# Side-chain swaps in a minibinder against a DUF11 domain

An isoleucine near the amino terminus marks the binding site on the target, a DUF11 domain-containing protein from Chloroflexota. It projects from a strand that pairs with the second strand of a 92-residue minibinder. All structures and binding effects described here are inferred by computation, and none is measured.

Target sequence: MSEIAVERVSITTTGGAGAATGSGTTIPINGFLLDVYINYNAACPATADVTIADAVFGNALVVSNNATDGWYAPRKATCDPAAAATGLYDLIPLNGALTLSVAQADALTACVVVDIRWITP

Starting binder: GREPFQFSISIATHREYLERVIERYLPDEEQRRRLRRLADEQFAEMRRLLGEDFNIRLVVHPEDPDALAAKSEEEKARLAGRMMLEMLLRLQ

Structure prediction before any mutation:
Amino acid sequence: MSEIAVERVSITTTGGAGAATGSGTTIPINGFLLDVYINYNAACPATADVTIADAVFGNALVVSNNATDGWYAPRKATCDPAAAATGLYDLIPLNGALTLSVAQADALTACVVVDIRWITP
Amino acid sequence: GREPFQFSISIATHREYLERVIERYLPDEEQRRRLRRLADEQFAEMRRLLGEDFNIRLVVHPEDPDALAAKSEEEKARLAGRMMLEMLLRLQ
Repeated sequence: MSEIAVERVSITTTGGAGAATGSGTTIPINGFLLDVYINYNAACPATADVTIADAVFGNALVVSNNATDGWYAPRKATCDPAAAATGLYDLIPLNGALTLSVAQADALTACVVVDIRWITP
Repeated sequence: GREPFQFSISIATHREYLERVIERYLPDEEQRRRLRRLADEQFAEMRRLLGEDFNIRLVVHPEDPDALAAKSEEEKARLAGRMMLEMLLRLQ
């Protein structure tokens, strides 16, 4: 049976001002990324970088120099059997735990809290 | 690492408990209408992707997973409704 799964990952950062980092992971995923909500601590500096990556696909979402909350629905570009671009987009396949990383932040408990939704076939 | 707790509810049960939470916790009728519209949009999109009949699986990292695991199915469905309400409020 297909499902939509939802997981919240809270990332605490450590390090110096403007240079603090942190990371977290989801459970292992075999499915497709639906969307991502990123909630930033009110004290999070606007220099913060958030990266969400899959081990096979690579970077599914990169939000650089931002501390404003947002919803994102990242997609992959498609091609035809001859690898020509179609101008269409599809869901990103996920194979394993997503890794969430925060950089260029301040040291903050729950610097970034991310809600991730995915589809399991 | 510590294993997260997971549970599933049907999309219909999820929407039903979200409605109960909206009615219980939001005093302003204008806000209730906005959140219902937003909820209907979110659930319509999920149905567009997966069809009419599927589950929502919640992956949670509770401070007390044994207490969470001991909850009834109704109590878990209420939790799911509260989590969805929180997400919708963040969309506004």

That isoleucine, target Ile4, is surrounded by binder Met46, Leu50 and Phe54. Binder Asn55, Arg57 and Val59 pair with the target backbone at Ile4 and Val6, while the binder's fourth helix lies across target Arg8, Tyr37, Asn39, Trp71 and Asp115. Each trial alters the parent, meaning the best binder so far, and is compared with it.

## 1. Position 60

Leucine in place of Val60 is predicted to be advantageous, and the variant becomes the parent. The position lies in the binder's second strand, but neither side chain keeps a contact with the target. The interface does not explain the gain, which may come from better packing within the binder.

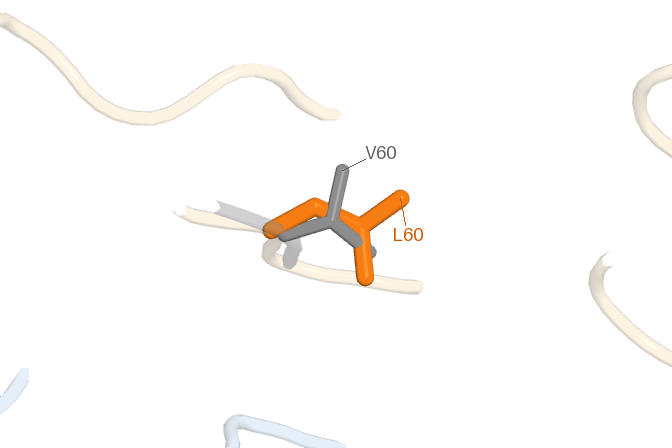
Leucine in place of Val60, with the old side chain gray and the new orange; target residues, blue in the close-ups, are too distant to appear here. Only one of the repeated predictions is pictured each time, with dashes for its possible hydrogen bonds; the discussion ignores those that don't recur across predictions.

## 2. Positions 53 and 91

Glycine in place of Asp53, with valine in place of Leu91, ranks lower and is set aside. Loop residue 53 only grazes target Met1 in either form, and residue 91 still meets target Trp71. Glycine may loosen the loop, or β-branched valine may suit the fourth helix poorly, but the effects cannot be separated.

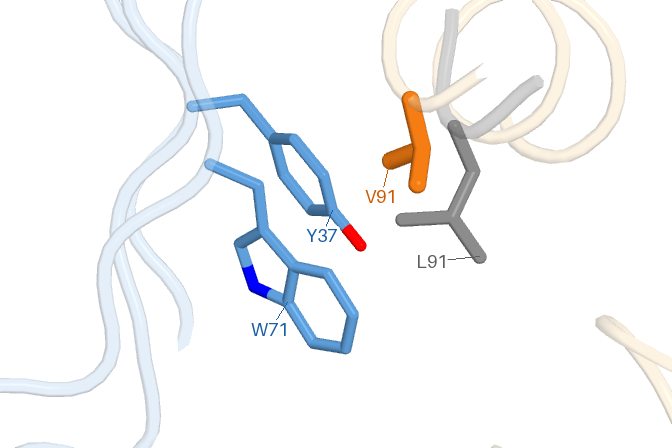
Valine in place of Leu91, beside target Tyr37 and Trp71.

## 3. Positions 24 and 58

Glutamate in place of Arg24 and isoleucine in place of Leu58 give a better predicted binder, and both are carried forward. Residue 24, in the first helix, has no lasting target contact. In the second strand, Ile58 rests against target Val6, which leucine only brushes.

Binder Val59 gains a backbone hydrogen bond to target Arg8, and binder Met83 settles against the same arginine. Binder Ser8 and Asn55 lose contacts with target Glu3, as does binder Met87 with target Arg117. Isoleucine favors strands and plausibly extends the pairing, although this trial alone cannot assign the credit.

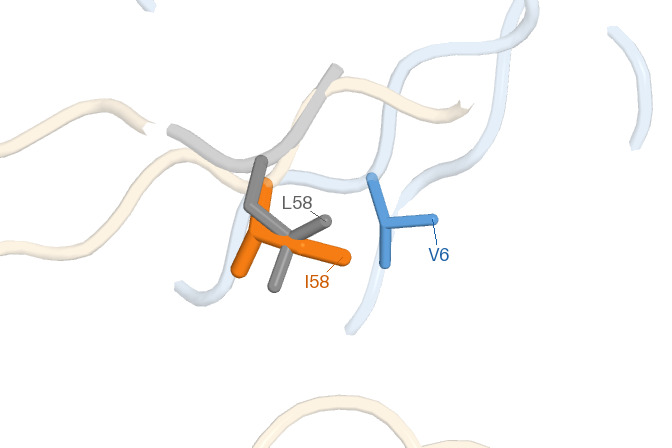
Isoleucine in place of Leu58, beside target Val6.

## 4. Positions 3 and 21

Together, glycine in place of Glu3 and alanine in place of Val21 are predicted to be severely damaging, so the parent stands. Neither binder position, in the opening loop and first helix respectively, holds the target directly. Yet the binder shifts, its Leu50 leaving target Ser2 and Ile119 and its Arg90 leaving target Tyr37. Either swap might weaken the binder's internal support.

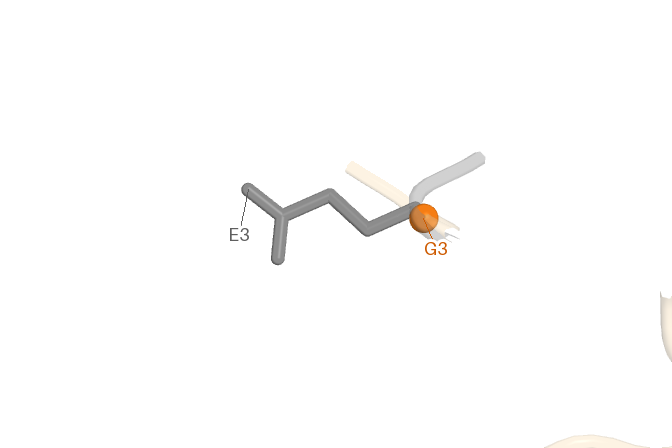
Glycine in place of binder Glu3, with the old binder overlaid on the new pose and no target residue in range.

## 5. Positions 50 and 66

With alanine in place of both Leu50 and Asp66, the design ranks higher and becomes the parent. Leu50, in the second helix, touches target Ser2, Glu3, Ile4 and Ile119, whereas alanine reaches only Ile4. Binder Leu49 now meets target Leu34 and binder Met87 meets target Val6, although binder Asn55 loses its backbone bond to Ile4.

A smaller residue may let neighboring groups settle closer. The swap at 66, in the third helix, could also contribute despite lacking a persistent target contact.

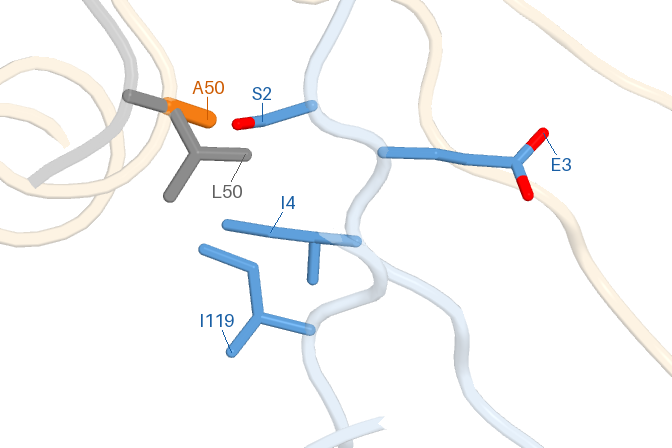
Alanine in place of Leu50, with target Ser2, Glu3, Ile4 and Ile119.

## 6. Position 11

Proline in place of Ile11 makes a poorer predicted binder and is dropped. This first-helix position newly touches target Met1, and other binder residues gain contacts with target Ser2 and Ile119. However, binder Leu49, Ile56 and Met87 part from target Leu34, Ile4 and Tyr37, respectively. Contacts around the target's terminus seem a poor exchange for this hydrophobic packing.

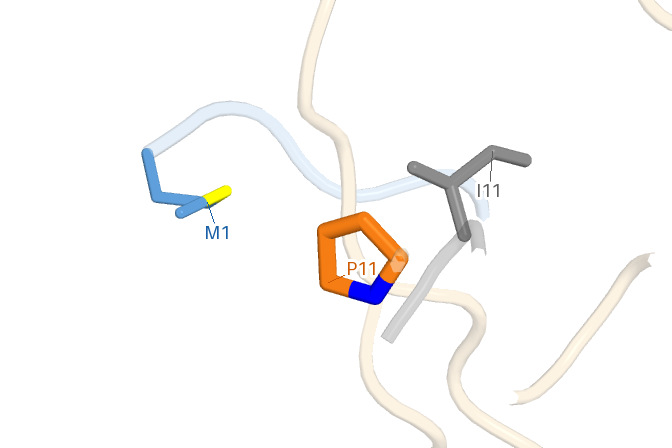
Proline in place of Ile11, near target Met1, with the old binder overlaid on the new pose.

## 7. Position 26

Valine in place of Leu26 is predicted to be tolerated, with no clear gain, and the parent is retained. Neither residue engages the target from this loop, consistent with the neutral result.

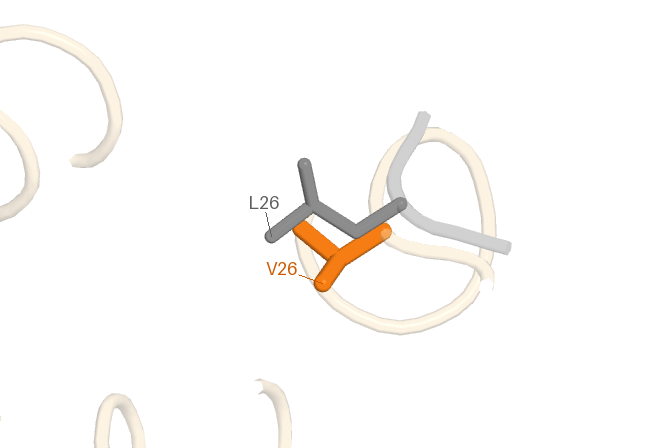
Valine in place of Leu26, with no target residue near enough to show.

## 8. Position 56

Phenylalanine in place of Ile56 ranks far lower and is rejected. Isoleucine, in the second strand, lies against target Ile4. Phenylalanine instead meets target Asp35, Trp71 and Ala73, with the binder docked differently. The rigid ring probably cannot fit the space beside Ile4, even though it preserves hydrophobicity.

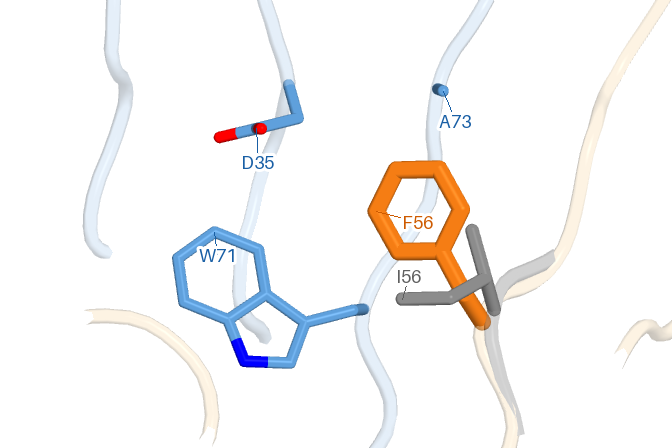
Phenylalanine in place of Ile56, with target Asp35, Trp71 and Ala73 and the old binder overlaid on the new pose.

## 9. Position 54

Tyrosine in place of Phe54 yields a much poorer predicted binder and is not kept. The loop phenylalanine contacts target Ile4, while tyrosine lies against target Trp71 in another binding arrangement. The only addition is a hydroxyl, which may be too bulky or too polar for the cluster around Ile4.

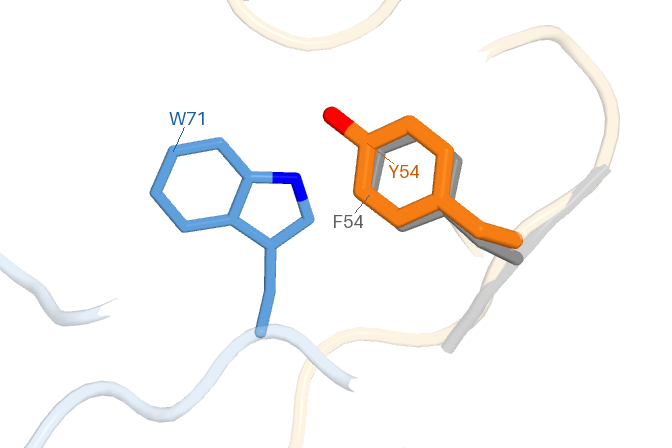
Tyrosine in place of Phe54, beside target Trp71, with the old binder overlaid on the new pose.

## 10. Positions 6 and 89

Glutamate in place of Gln6 and arginine in place of Leu89 leave the ranking about level, and neither is adopted. Residue 6, in the first strand, only skims target Ile27 before and after. Residue 89, in the fourth helix, has no regular target partner, so both new charges appear peripheral.

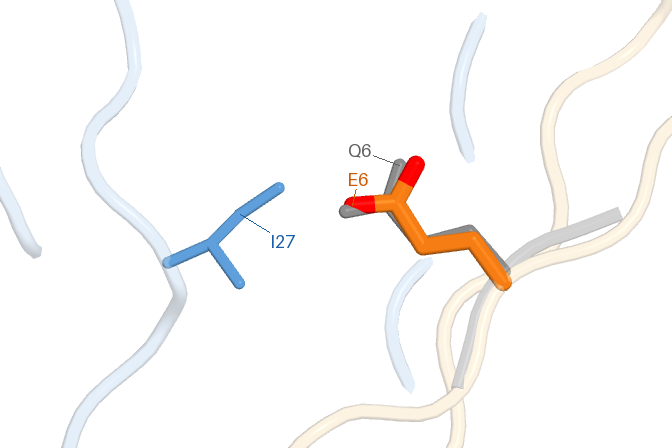
Glutamate in place of Gln6, near target Ile27.

## 11. Position 83

Alanine in place of Met83 is predicted to be damaging, and methionine stays. Its long side chain reaches from the fourth helix to lie against target Arg8, whereas alanine offers a backbone hydrogen bond. The binder shifts, separating its Ile56 from target Ile4 and its Met87 from target Val6. Methionine may therefore brace the wider interface.

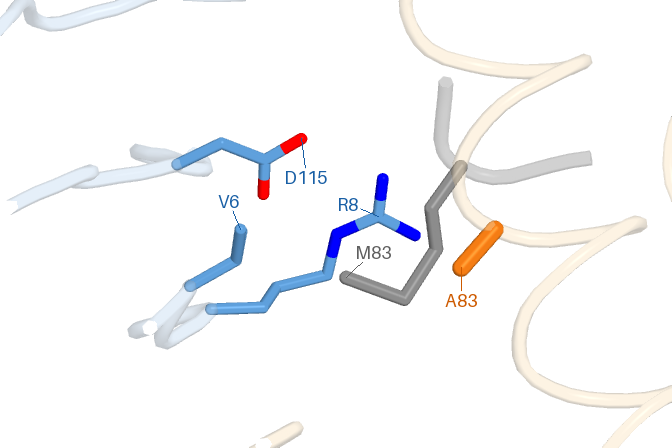
Alanine in place of Met83, with target Val6, Arg8 and Asp115.

## 12. Position 86

With arginine in place of Glu86, the design ranks lower and is discarded. The fourth-helix glutamate forms a salt bridge with target Arg8, while arginine finds no stable partner. Binder Met87 also loses target Val6, and binder Arg90 loses target Asn39. Replacing a complementary charge with a like charge is the probable cause.

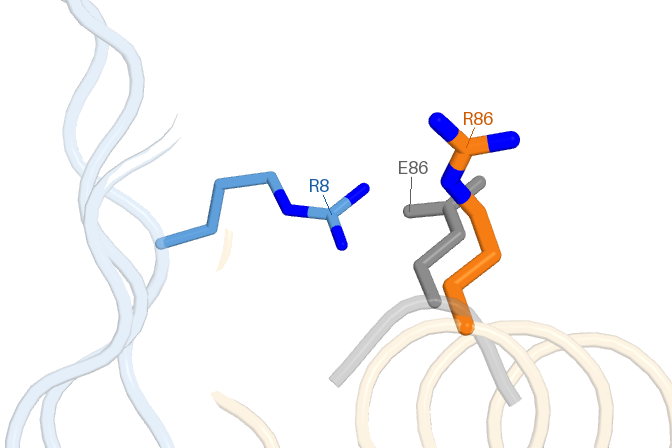
Arginine in place of Glu86, near target Arg8.

## 13. Position 8

Lysine in place of Ser8 ranks about the same as the parent and is not carried forward. From the first strand, lysine makes a salt bridge with target Glu3, which serine scarcely reaches. Binder Arg90 meanwhile trades contact with target Tyr37 for a salt bridge to target Asp69. The lost packing, or the cost of drawing charges away from water, may offset the new pairs.

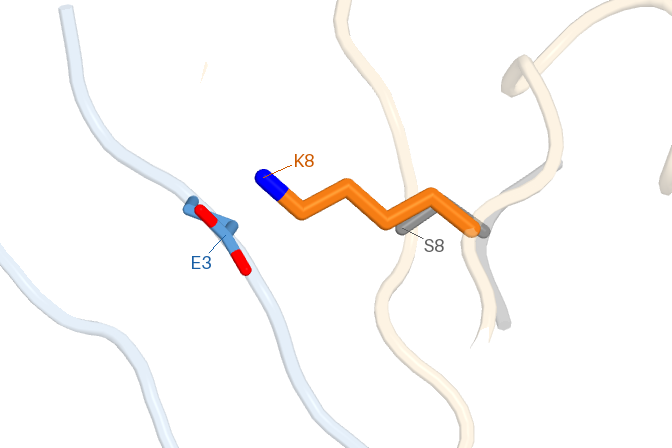
Lysine in place of Ser8, beside target Glu3.

## 14. Positions 2 and 26

Proline in place of Arg2, combined with valine in place of Leu26, is predicted to be tolerated without benefit, leaving the parent unchanged. Both positions lie in loops and lack sustained target contact in either form.

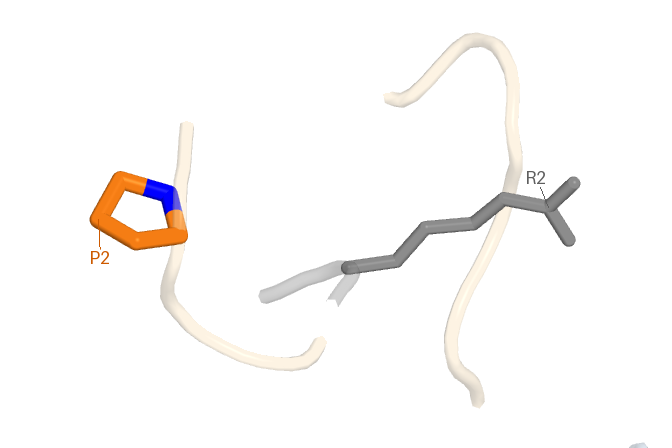
Proline in place of Arg2, with the old binder overlaid on the new pose and no target residue in range.

## 15. Position 58

Leucine in place of Ile58 is a poorer predicted binder, so isoleucine remains. Contact with target Val6 dwindles, although binder Asn55 regains its backbone bond to target Ile4. This reversal isolates one swap from trial 3 and supports a benefit from isoleucine itself, probably through its fit against Val6 and its preference for strands.

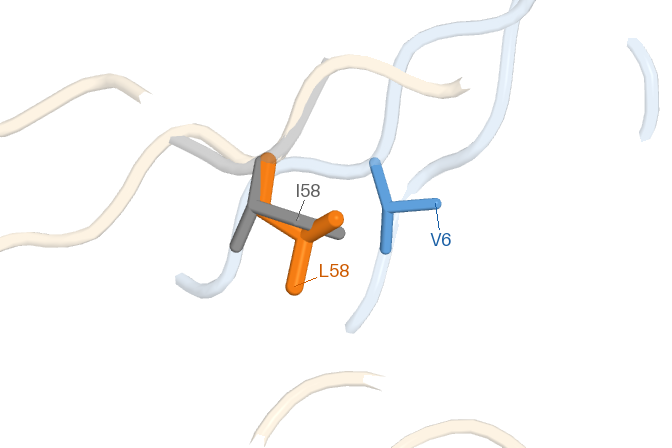
Leucine in place of Ile58, beside target Val6.

## 16. Positions 4 and 8

Tyrosine in place of Pro4 and asparagine in place of Ser8 are jointly predicted to be damaging, and neither is kept. Tyrosine preserves the loop's contact with target Ile27, asparagine loses serine's faint contact with target Glu3, and binder Ile56 leaves target Ile4. Losing proline's rigidity might matter, but either swap could be responsible.

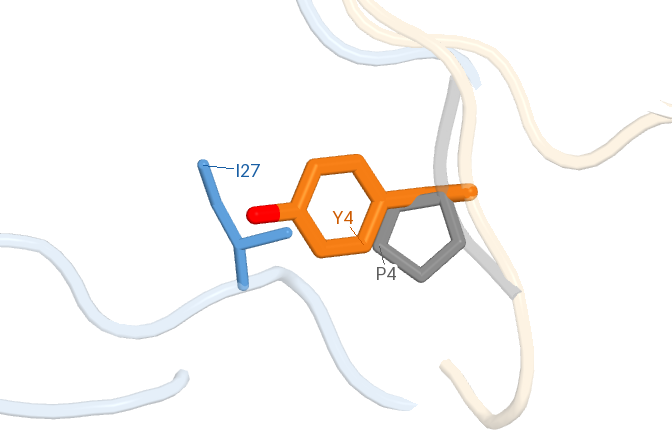
Tyrosine in place of Pro4, beside target Ile27.

## 17. Position 91

Glutamate in place of Leu91 ranks roughly level with the parent, which is retained. Leucine, near the end of the fourth helix, leans on target Tyr37 and Trp71. Glutamate still touches Trp71 and hydrogen-bonds to Tyr37, suggesting that a polar contact can substitute for some hydrophobic packing here.

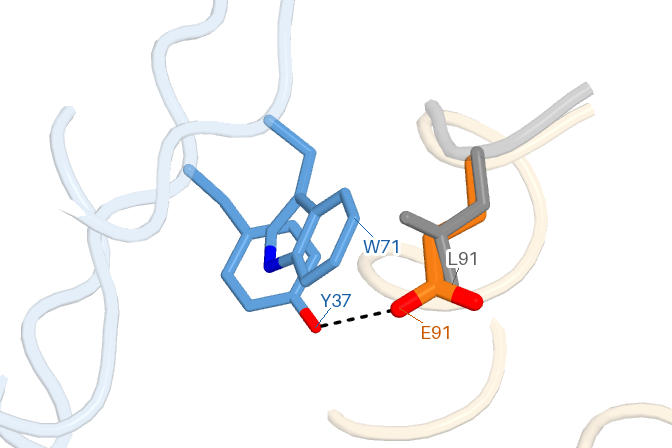
Glutamate in place of Leu91, with target Tyr37 and Trp71.

## The resulting design and the target's preferences

The best design is the parent established in trial 5, a far better predicted binder than the start. It carries glutamate in place of Arg24, alanine in place of Leu50, isoleucine in place of Leu58, leucine in place of Val60 and alanine in place of Asp66.

Final binder: GREPFQFSISIATHREYLERVIEEYLPDEEQRRRLRRLADEQFAEMRRLAGEDFNIRIVLHPEDPAALAAKSEEEKARLAGRMMLEMLLRLQ

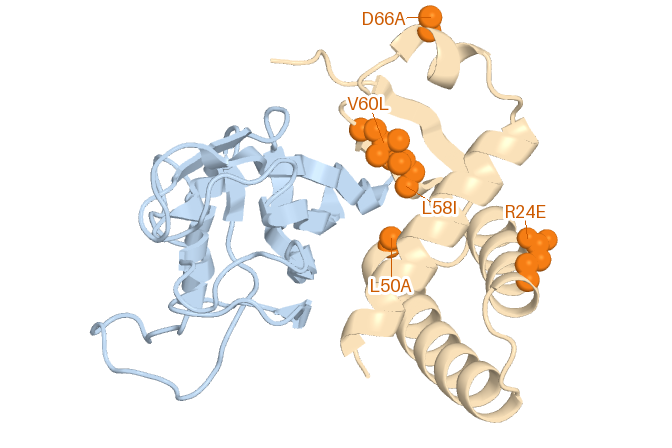
The whole final complex, with the target pale blue, the binder pale orange and side chains that differ from the start as orange spheres.

The predictions favor a binder strand that pairs, through Arg57 and Val59, with the target backbone at Ile4, Val6 and Arg8. Closely fitted hydrophobic side chains flank it: binder Phe54 and Ile56 join Met46 and Ala50 around target Ile4, and isoleucine is preferred to leucine at 58, against target Val6. Alanine at 50 is compatible with improvement, though never tested alone.

On the binder's fourth helix, the predictions favor long, nonpolar methionine at 83 and acidic glutamate at 86, both facing target Arg8. Position 91 accepts leucine or glutamate. Binder Gln42, Arg57 and His61 supply polar contacts to target Arg117, Glu3 and Glu7, respectively, but their importance is untested.

The swaps to avoid most, on these predictions, are phenylalanine at 56 and tyrosine at 54, along with the pairing of glycine at 3 and alanine at 21. Proline at 11, shortening of residue 83 and a positive charge at 86 are also disfavored. Additional salt bridges bring no clear predicted gain, whereas preserving the fit around target Ile4, Val6 and Arg8 appears central.